A lone histidine sat in a loop between arginine-rich helical stretches, beside a patch of hydrophobic side chains. That was our site on holo-[acyl-carrier-protein] synthase from Heliobacteriaceae, and the binder facing it was a nanobody. Every structure and outcome here was computed, with no affinity measurement behind it.

The target sequence was: MDSMAVGCDIVEISRIREAAQRHPRFLRRVFSPAEIAECESRPNPWQSFAARFAAKEAVIKALPAGCSPALTEMEVLRDPAGKPQLFFTGAAAGLVEKSGWNGWSVSLSHDRDHAIATVIAWRTKREEAMRCDL

The nanobody started as: EVQLVESGGGLVQTGGSLRLSCTASGSITRFLILGWYRQVPGTQYELVAGIFFGGRIDYEDSVKGRFTISRDNAKNTLYLQMNSLKPEDTGMYYCAGLQSRWLSDSWGQGTQVTVSS

Backbone model:
Amino acid sequence: MDSMAVGCDIVEISRIREAAQRHPRFLRRVFSPAEIAECESRPNPWQSFAARFAAKEAVIKALPAGCSPALTEMEVLRDPAGKPQLFFTGAAAGLVEKSGWNGWSVSLSHDRDHAIATVIAWRTKREEAMRCDL
Amino acid sequence: EVQLVESGGGLVQTGGSLRLSCTASGSITRFLILGWYRQVPGTQYELVAGIFFGGRIDYEDSVKGRFTISRDNAKNTLYLQMNSLKPEDTGMYYCAGLQSRWLSDSWGQGTQVTVSS
Repeated sequence: MDSMAVGCDIVEISRIREAAQRHPRFLRRVFSPAEIAECESRPNPWQSFAARFAAKEAVIKALPAGCSPALTEMEVLRDPAGKPQLFFTGAAAGLVEKSGWNGWSVSLSHDRDHAIATVIAWRTKREEAMRCDL
Repeated sequence: EVQLVESGGGLVQTGGSLRLSCTASGSITRFLILGWYRQVPGTQYELVAGIFFGGRIDYEDSVKGRFTISRDNAKNTLYLQMNSLKPEDTGMYYCAGLQSRWLSDSWGQGTQVTVSS
């Protein structure tokens, strides 16, 4: 039984900017209000949007086939230390729970032209958590 | 890359109806955004009606209740039923879609809708 899954995605930063310019509803249909506020607060918001888009695509790749949560319900937000964290809200939380993955980690990076995200999902066997350690 | 081709535009009197069609060269089920846009004053495009990933549908406020977007996934075709047309609906209408893969942005050539008084 698999105990981990991985997803990875890369996106051109300019394509995020162009999508938002040509499709006025792109940002709010892909990103939550909290994500938009956080990305727009940064010096280069398009790098931040691109990285989060890549993270959402990476989450989908780590999920079972046919599992397609709403993009706005897979939130990528920084904690107080500035580290990106994954949060699942609404219907996406239920889909993720049914997938059996009970832990998630994300890492983001970019260069001048591209953003990349890697996502790891894991589960621990319930029986292992209930076993008496020696 | 998916190609989009519009048809169904034309001249119609106020209160009339038109049905626009958009045929895709490939599957239309994986678009983040697939919809109809029209050019507004100032050279910007507005989304008239769109289907988003997950099936959610948005309409521009002035067309709600008069226009209906739909699609036929088996035929890779997107439709816009335009009823109760007004002169202010006159314009060039574009079928456009944004795919999640590579954020590929596809736009048709446009079809003219002219609503006479």

Numbering ran sequentially along each chain, without an antibody scheme, and made that histidine H23. The binder's I33 and L98 lay against target H23 and F26, while its Y37 and D105 hydrogen-bonded to H23. Binder D105 and D58 formed salt bridges with target R22 and R25, respectively, and binder L103 rested on target R15, I16 and F53. Both chains happened to begin with a phenylalanine at position 53. Each candidate was compared with the reference, the best design up to that point.

The first candidate changed F to R at position 53 in CDR2 and W to G at position 102 in CDR3, and its predicted affinity was higher. The binder's phenylalanine had leaned on target S68, whereas the arginine made a salt bridge with target E57. The glycine only grazed target R15, where the tryptophan had made a backbone hydrogen bond. The new charge pair may have helped, but the mutations came together, and both entered the reference.

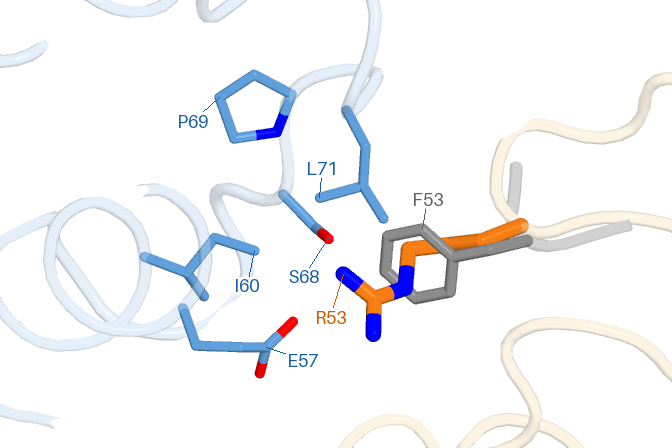
F to R at position 53, with the old side chain gray, the new one orange, and target residues including E57, S68 and L71 blue. Throughout, dashed lines are the polar contacts of just the one model drawn; the text counts only contacts that most of the models share.

Changing I to V at position 33 in CDR1 was expected to reduce affinity. Isoleucine had spanned target H23 and F26, but valine, one carbon smaller, reached only H23. The salt bridge from binder D58 to target R25 also disappeared. That extra reach seemed to matter, and I33 stayed.

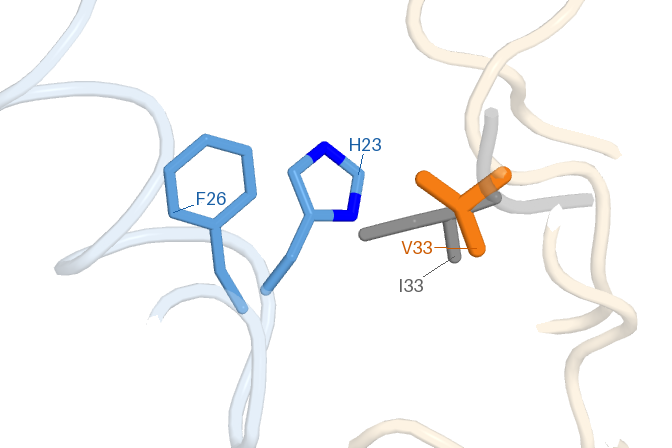
I to V at position 33, beside target H23 and F26.

Next came S to I at position 100 with L to F at position 103, a CDR3 pair that the calculation strongly disfavored. The serine had only skimmed target F53 and E57, while the leucine had nestled among target R15, I16, F26 and F53. The candidate could not be placed reliably on the target. A rigid ring may have fitted the leucine's space poorly, though either mutation could have been responsible.

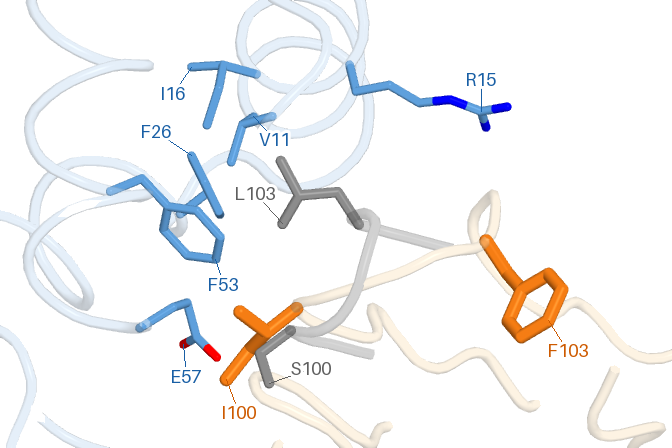
S to I at position 100 and L to F at position 103, overlaid on the reference pose near target R15, I16, F26, F53 and E57.

With D to Y at position 58 in CDR2 and L to E at position 103, predicted affinity was far lower. No dependable binding arrangement emerged, so only the old contacts offered clues. Tyrosine removed the charge that had paired with target R25, and glutamate brought a charge to a position facing mostly hydrophobic residues. Both were plausible costs, and neither mutation was kept.

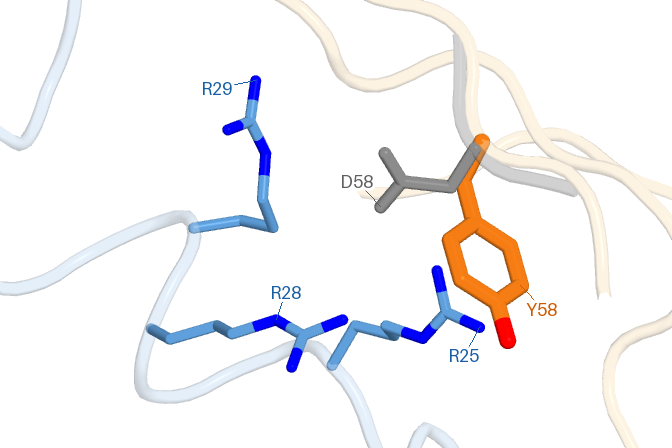
D to Y at position 58, overlaid on the reference pose near target R25, R28 and R29.

Changing I to A at position 33 was disfavored by the calculation. Alanine made no lasting contact where isoleucine had met target H23 and F26. Binder Y37 also let go of H23, and binder L47 of target R25, although L103 gained a backbone hydrogen bond to target R22. Together with the valine result, this suggested that isoleucine's bulk helped seat the surrounding interface.

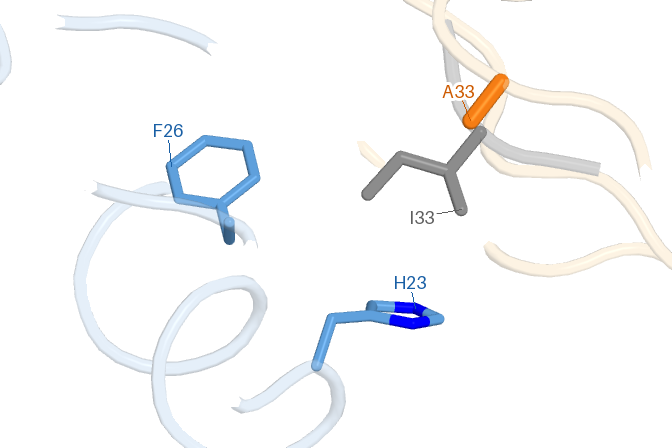
I to A at position 33, beside target H23 and F26.

The next candidate combined F to L at position 31 in CDR1 with D to E at position 58, and was expected to enhance affinity. Neither residue at 31 touched the target steadily. At 58, aspartate had paired with target R25, and the longer glutamate bridged to both R25 and R29. Meanwhile, binder R53 traded its salt bridge with target E57 for hydrogen bonds to S68 and the P69 backbone, plus contact with L71, and binder R56 stopped resting against target R29. Better reach into the arginine cluster was a likely explanation, though it was never isolated. Both mutations were carried forward.

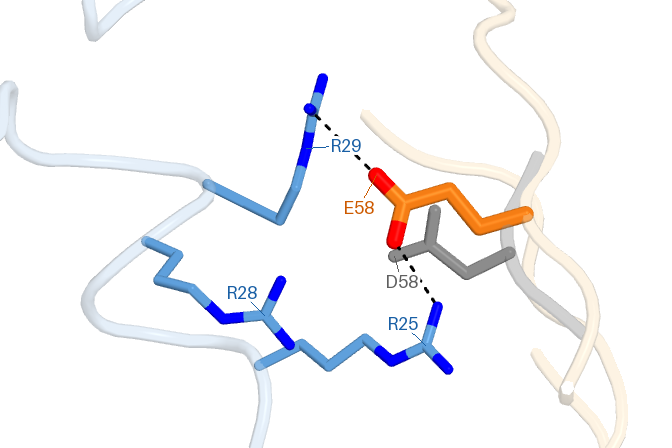
D to E at position 58, facing target R25, R28 and R29.

For D to T at position 105 in CDR3, predicted affinity was much lower. Aspartate had lain against target R22 and H23, forming a salt bridge with the arginine and a hydrogen bond with the histidine. With threonine, the modelled complex was too uncertain to read. A neutral, branched side chain presumably could not replace a carboxylate serving both neighbors.

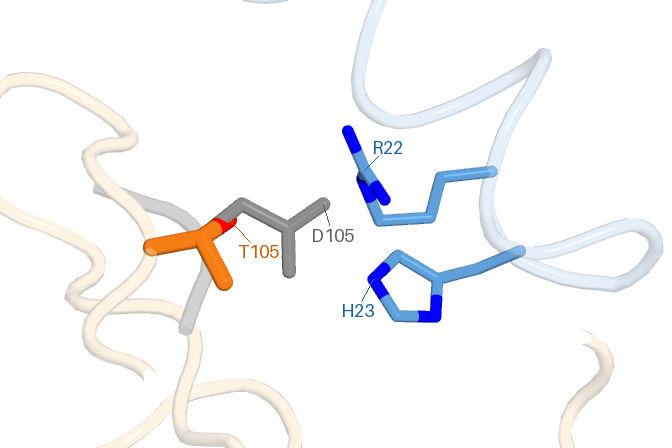
D to T at position 105, near target R22 and H23.

The calculation strongly disfavored L to I at position 103. In this reference, leucine touched target R15, I16 and F53, and isoleucine kept those partners while adding F26. The local contacts therefore did not explain the result. Farther away, binder R53 lost its hydrogen bonds to target S68 and P69, hinting that branching closer to the backbone altered how the nanobody sat.

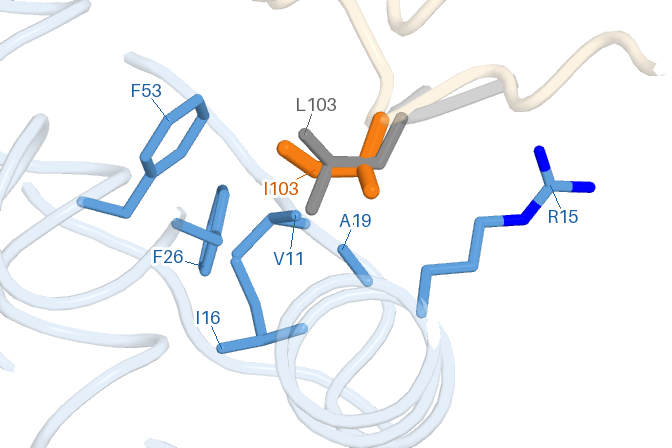
L to I at position 103, among target R15, I16, F26 and F53.

Pairing L to I at position 32 in CDR1 with S to R at position 100 was expected to reduce affinity. Residue 32 kept target F53 but exchanged F26 and V30 for L71. At 100, arginine replaced serine's hydrogen bond to target E57 with a salt bridge and also reached I60. The added charge pair was not enough to carry the candidate, perhaps because of the packing lost at 32, and the reference stood.

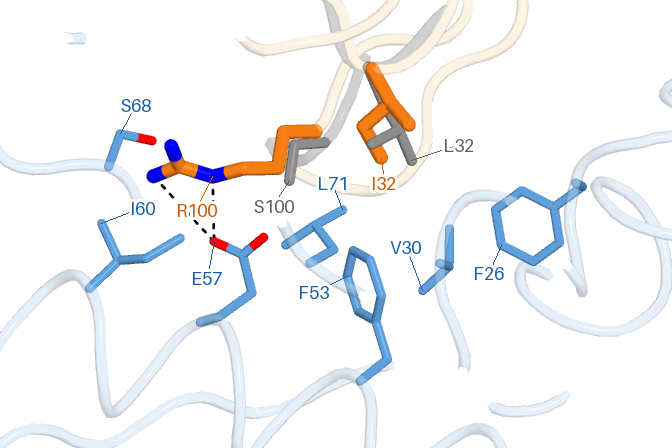
L to I at position 32 and S to R at position 100, with target F26, V30, F53, E57, I60 and L71.

Then came S to M at position 100 alone, and predicted affinity was higher. Serine's hydrogen bond to target E57 gave way to a methionine lying along target F53, E57 and L71. A long, flexible, nonpolar side chain apparently gained more by covering this surface than the small hydroxyl had offered. M100 joined the reference.

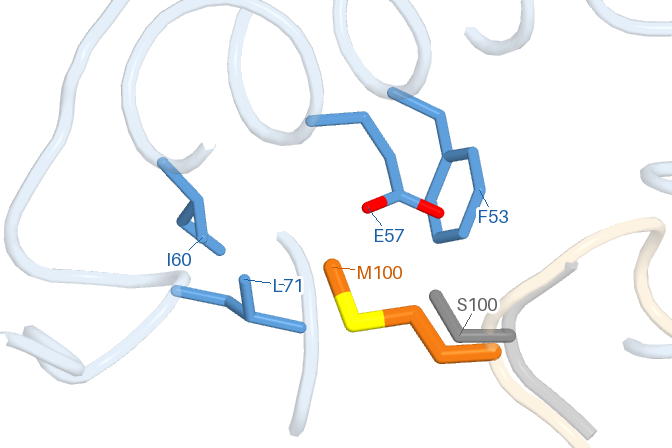
S to M at position 100, beside target F53, E57, I60 and L71.

A candidate with L to F at position 32 and R to Q at position 56 in CDR2 was heavily disfavored by the calculation. Glutamine hydrogen-bonded to target R29, removing a close approach of positive charges, which looked helpful in itself. But residue 32 moved from target F26 and F53 to R29, V30 and L71, and binder M100 lost touch with target E57. The bulky ring was the likelier problem, although the pair left that unproven.

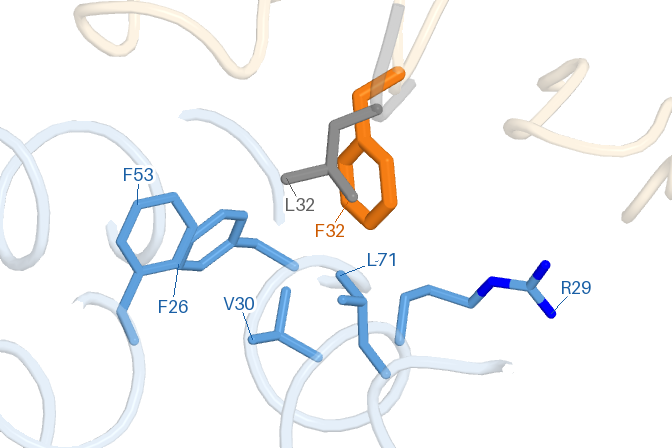
L to F at position 32, with target F26, R29, V30, F53 and L71.

Changing Y to V at position 59 in CDR2 and L to G at position 98 in CDR3 was expected to reduce affinity sharply. The tyrosine had merely brushed target R25, whereas the leucine had covered target A19, H23 and F26. No trustworthy pose was found for the candidate. Glycine probably left a gap and loosened the loop, though a contribution from position 59 could not be excluded.

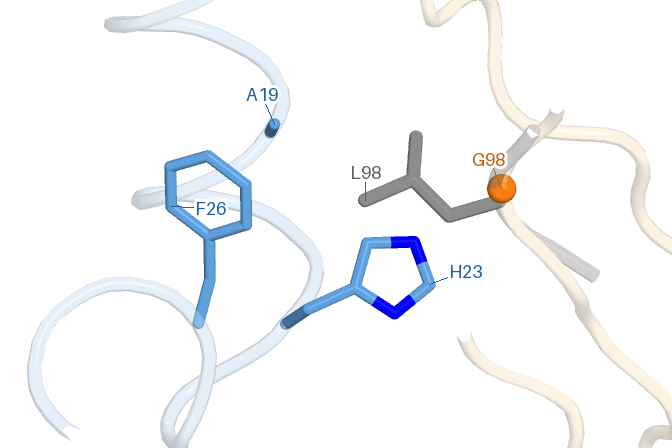
L to G at position 98, overlaid on the reference pose near target A19, H23 and F26.

With L to D at position 103, predicted affinity was far lower. Leucine had filled the space among target R15, I16, F26 and F53, and the aspartate candidate found no convincing placement. Even with R15 nearby, a short acid seemed a poor match, since burying it would have meant shedding water while supplying little hydrophobic surface.

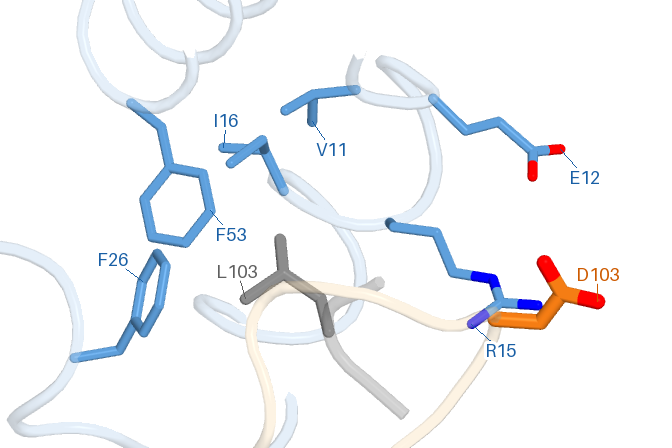
L to D at position 103, overlaid on the reference pose near target R15, I16, F26 and F53.

Another candidate joined L to I at position 32 with L to S at position 103, and the calculation disfavored it by a wide margin. Residue 32 kept target F53 but lost F26, and serine held none of leucine's contacts. The whole nanobody shifted: its L47 and F52 left target R25, and its R53 lost the hydrogen bond to target S68. New contacts, including binder R53 with target E57 and binder M100 with target V11, apparently could not make up for the vacated hydrophobic patch.

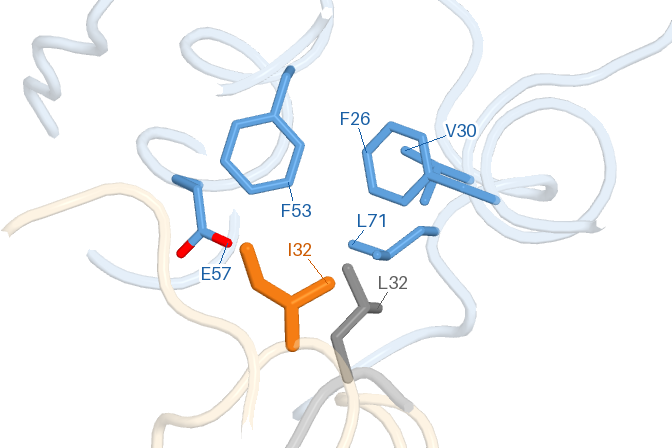
L to I at position 32, with target F26, V30, F53 and L71.

Together, R to P at position 53 and D to I at position 105 were expected to reduce affinity greatly. The arginine had engaged target S68, P69 and L71, and the aspartate target R22 and H23. The candidate's position on the target remained unresolved. Neither new side chain could form hydrogen bonds or salt bridges, so losses at both places were plausible.

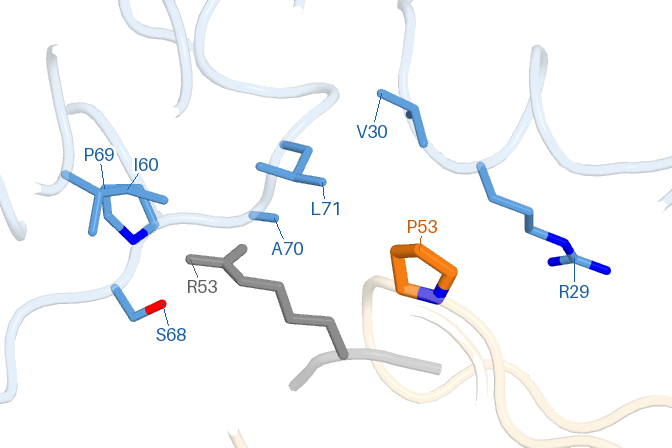
R to P at position 53, near target S68, P69, A70 and L71.

For L to M at position 32 with F to W at position 52 in CDR2, predicted affinity was much lower. Methionine kept target F53 but traded F26 for V30 and L71. Tryptophan retained target R25 and R29 and spread onto H23 and F26. Meanwhile, binder I33 lost target F26, binder L47 lost target R25, and binder E58 lost a salt bridge it had in the reference with target R28. The larger ring may have displaced useful neighbors, though its effect could not be separated from methionine's.

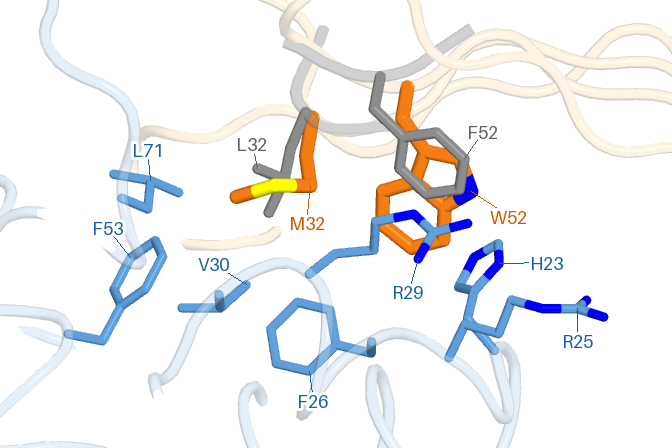
L to M at position 32 and F to W at position 52, with target H23, R25, F26, R29 and F53.

The best design thus carried F to L at position 31, F to R at position 53, D to E at position 58, S to M at position 100 and W to G at position 102. Its predicted affinity was far higher than that of the starting nanobody, and its interface was modelled with confidence.

Its sequence was: EVQLVESGGGLVQTGGSLRLSCTASGSITRLLILGWYRQVPGTQYELVAGIFRGGRIEYEDSVKGRFTISRDNAKNTLYLQMNSLKPEDTGMYYCAGLQMRGLSDSWGQGTQVTVSS

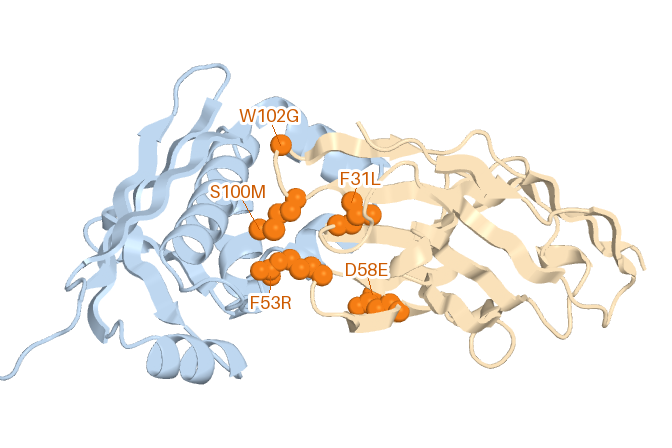
The whole final complex, with the target pale blue, the binder pale orange, and side chains that differ from the start as orange spheres.

So what did this target want from a binder? The predictions favored closely fitted aliphatic side chains over the region around target F26 and F53: leucine at binder positions 32, 98 and 103, isoleucine at 33, and methionine at 100. Around those, they favored aspartate at 105 for target R22 and H23, glutamate at 58 for target R25, R28 and R29, and arginine at 53 for target S68 and P69. Binder Y37 and W107 flanked the histidine, and binder L47 and F52 lay against target R25. The evidence was most direct at 33, 100, 103 and 105, each of which was changed alone.

The predictions argued against shrinking I33, removing the acid at 105, or replacing L103, even with its isomer. Candidates that altered L32, stripped L98 or enlarged F52 were also disfavored, though always with another mutation present. Across these models, a new contact was no guarantee of improvement, especially when it came at the expense of the packing around target F26.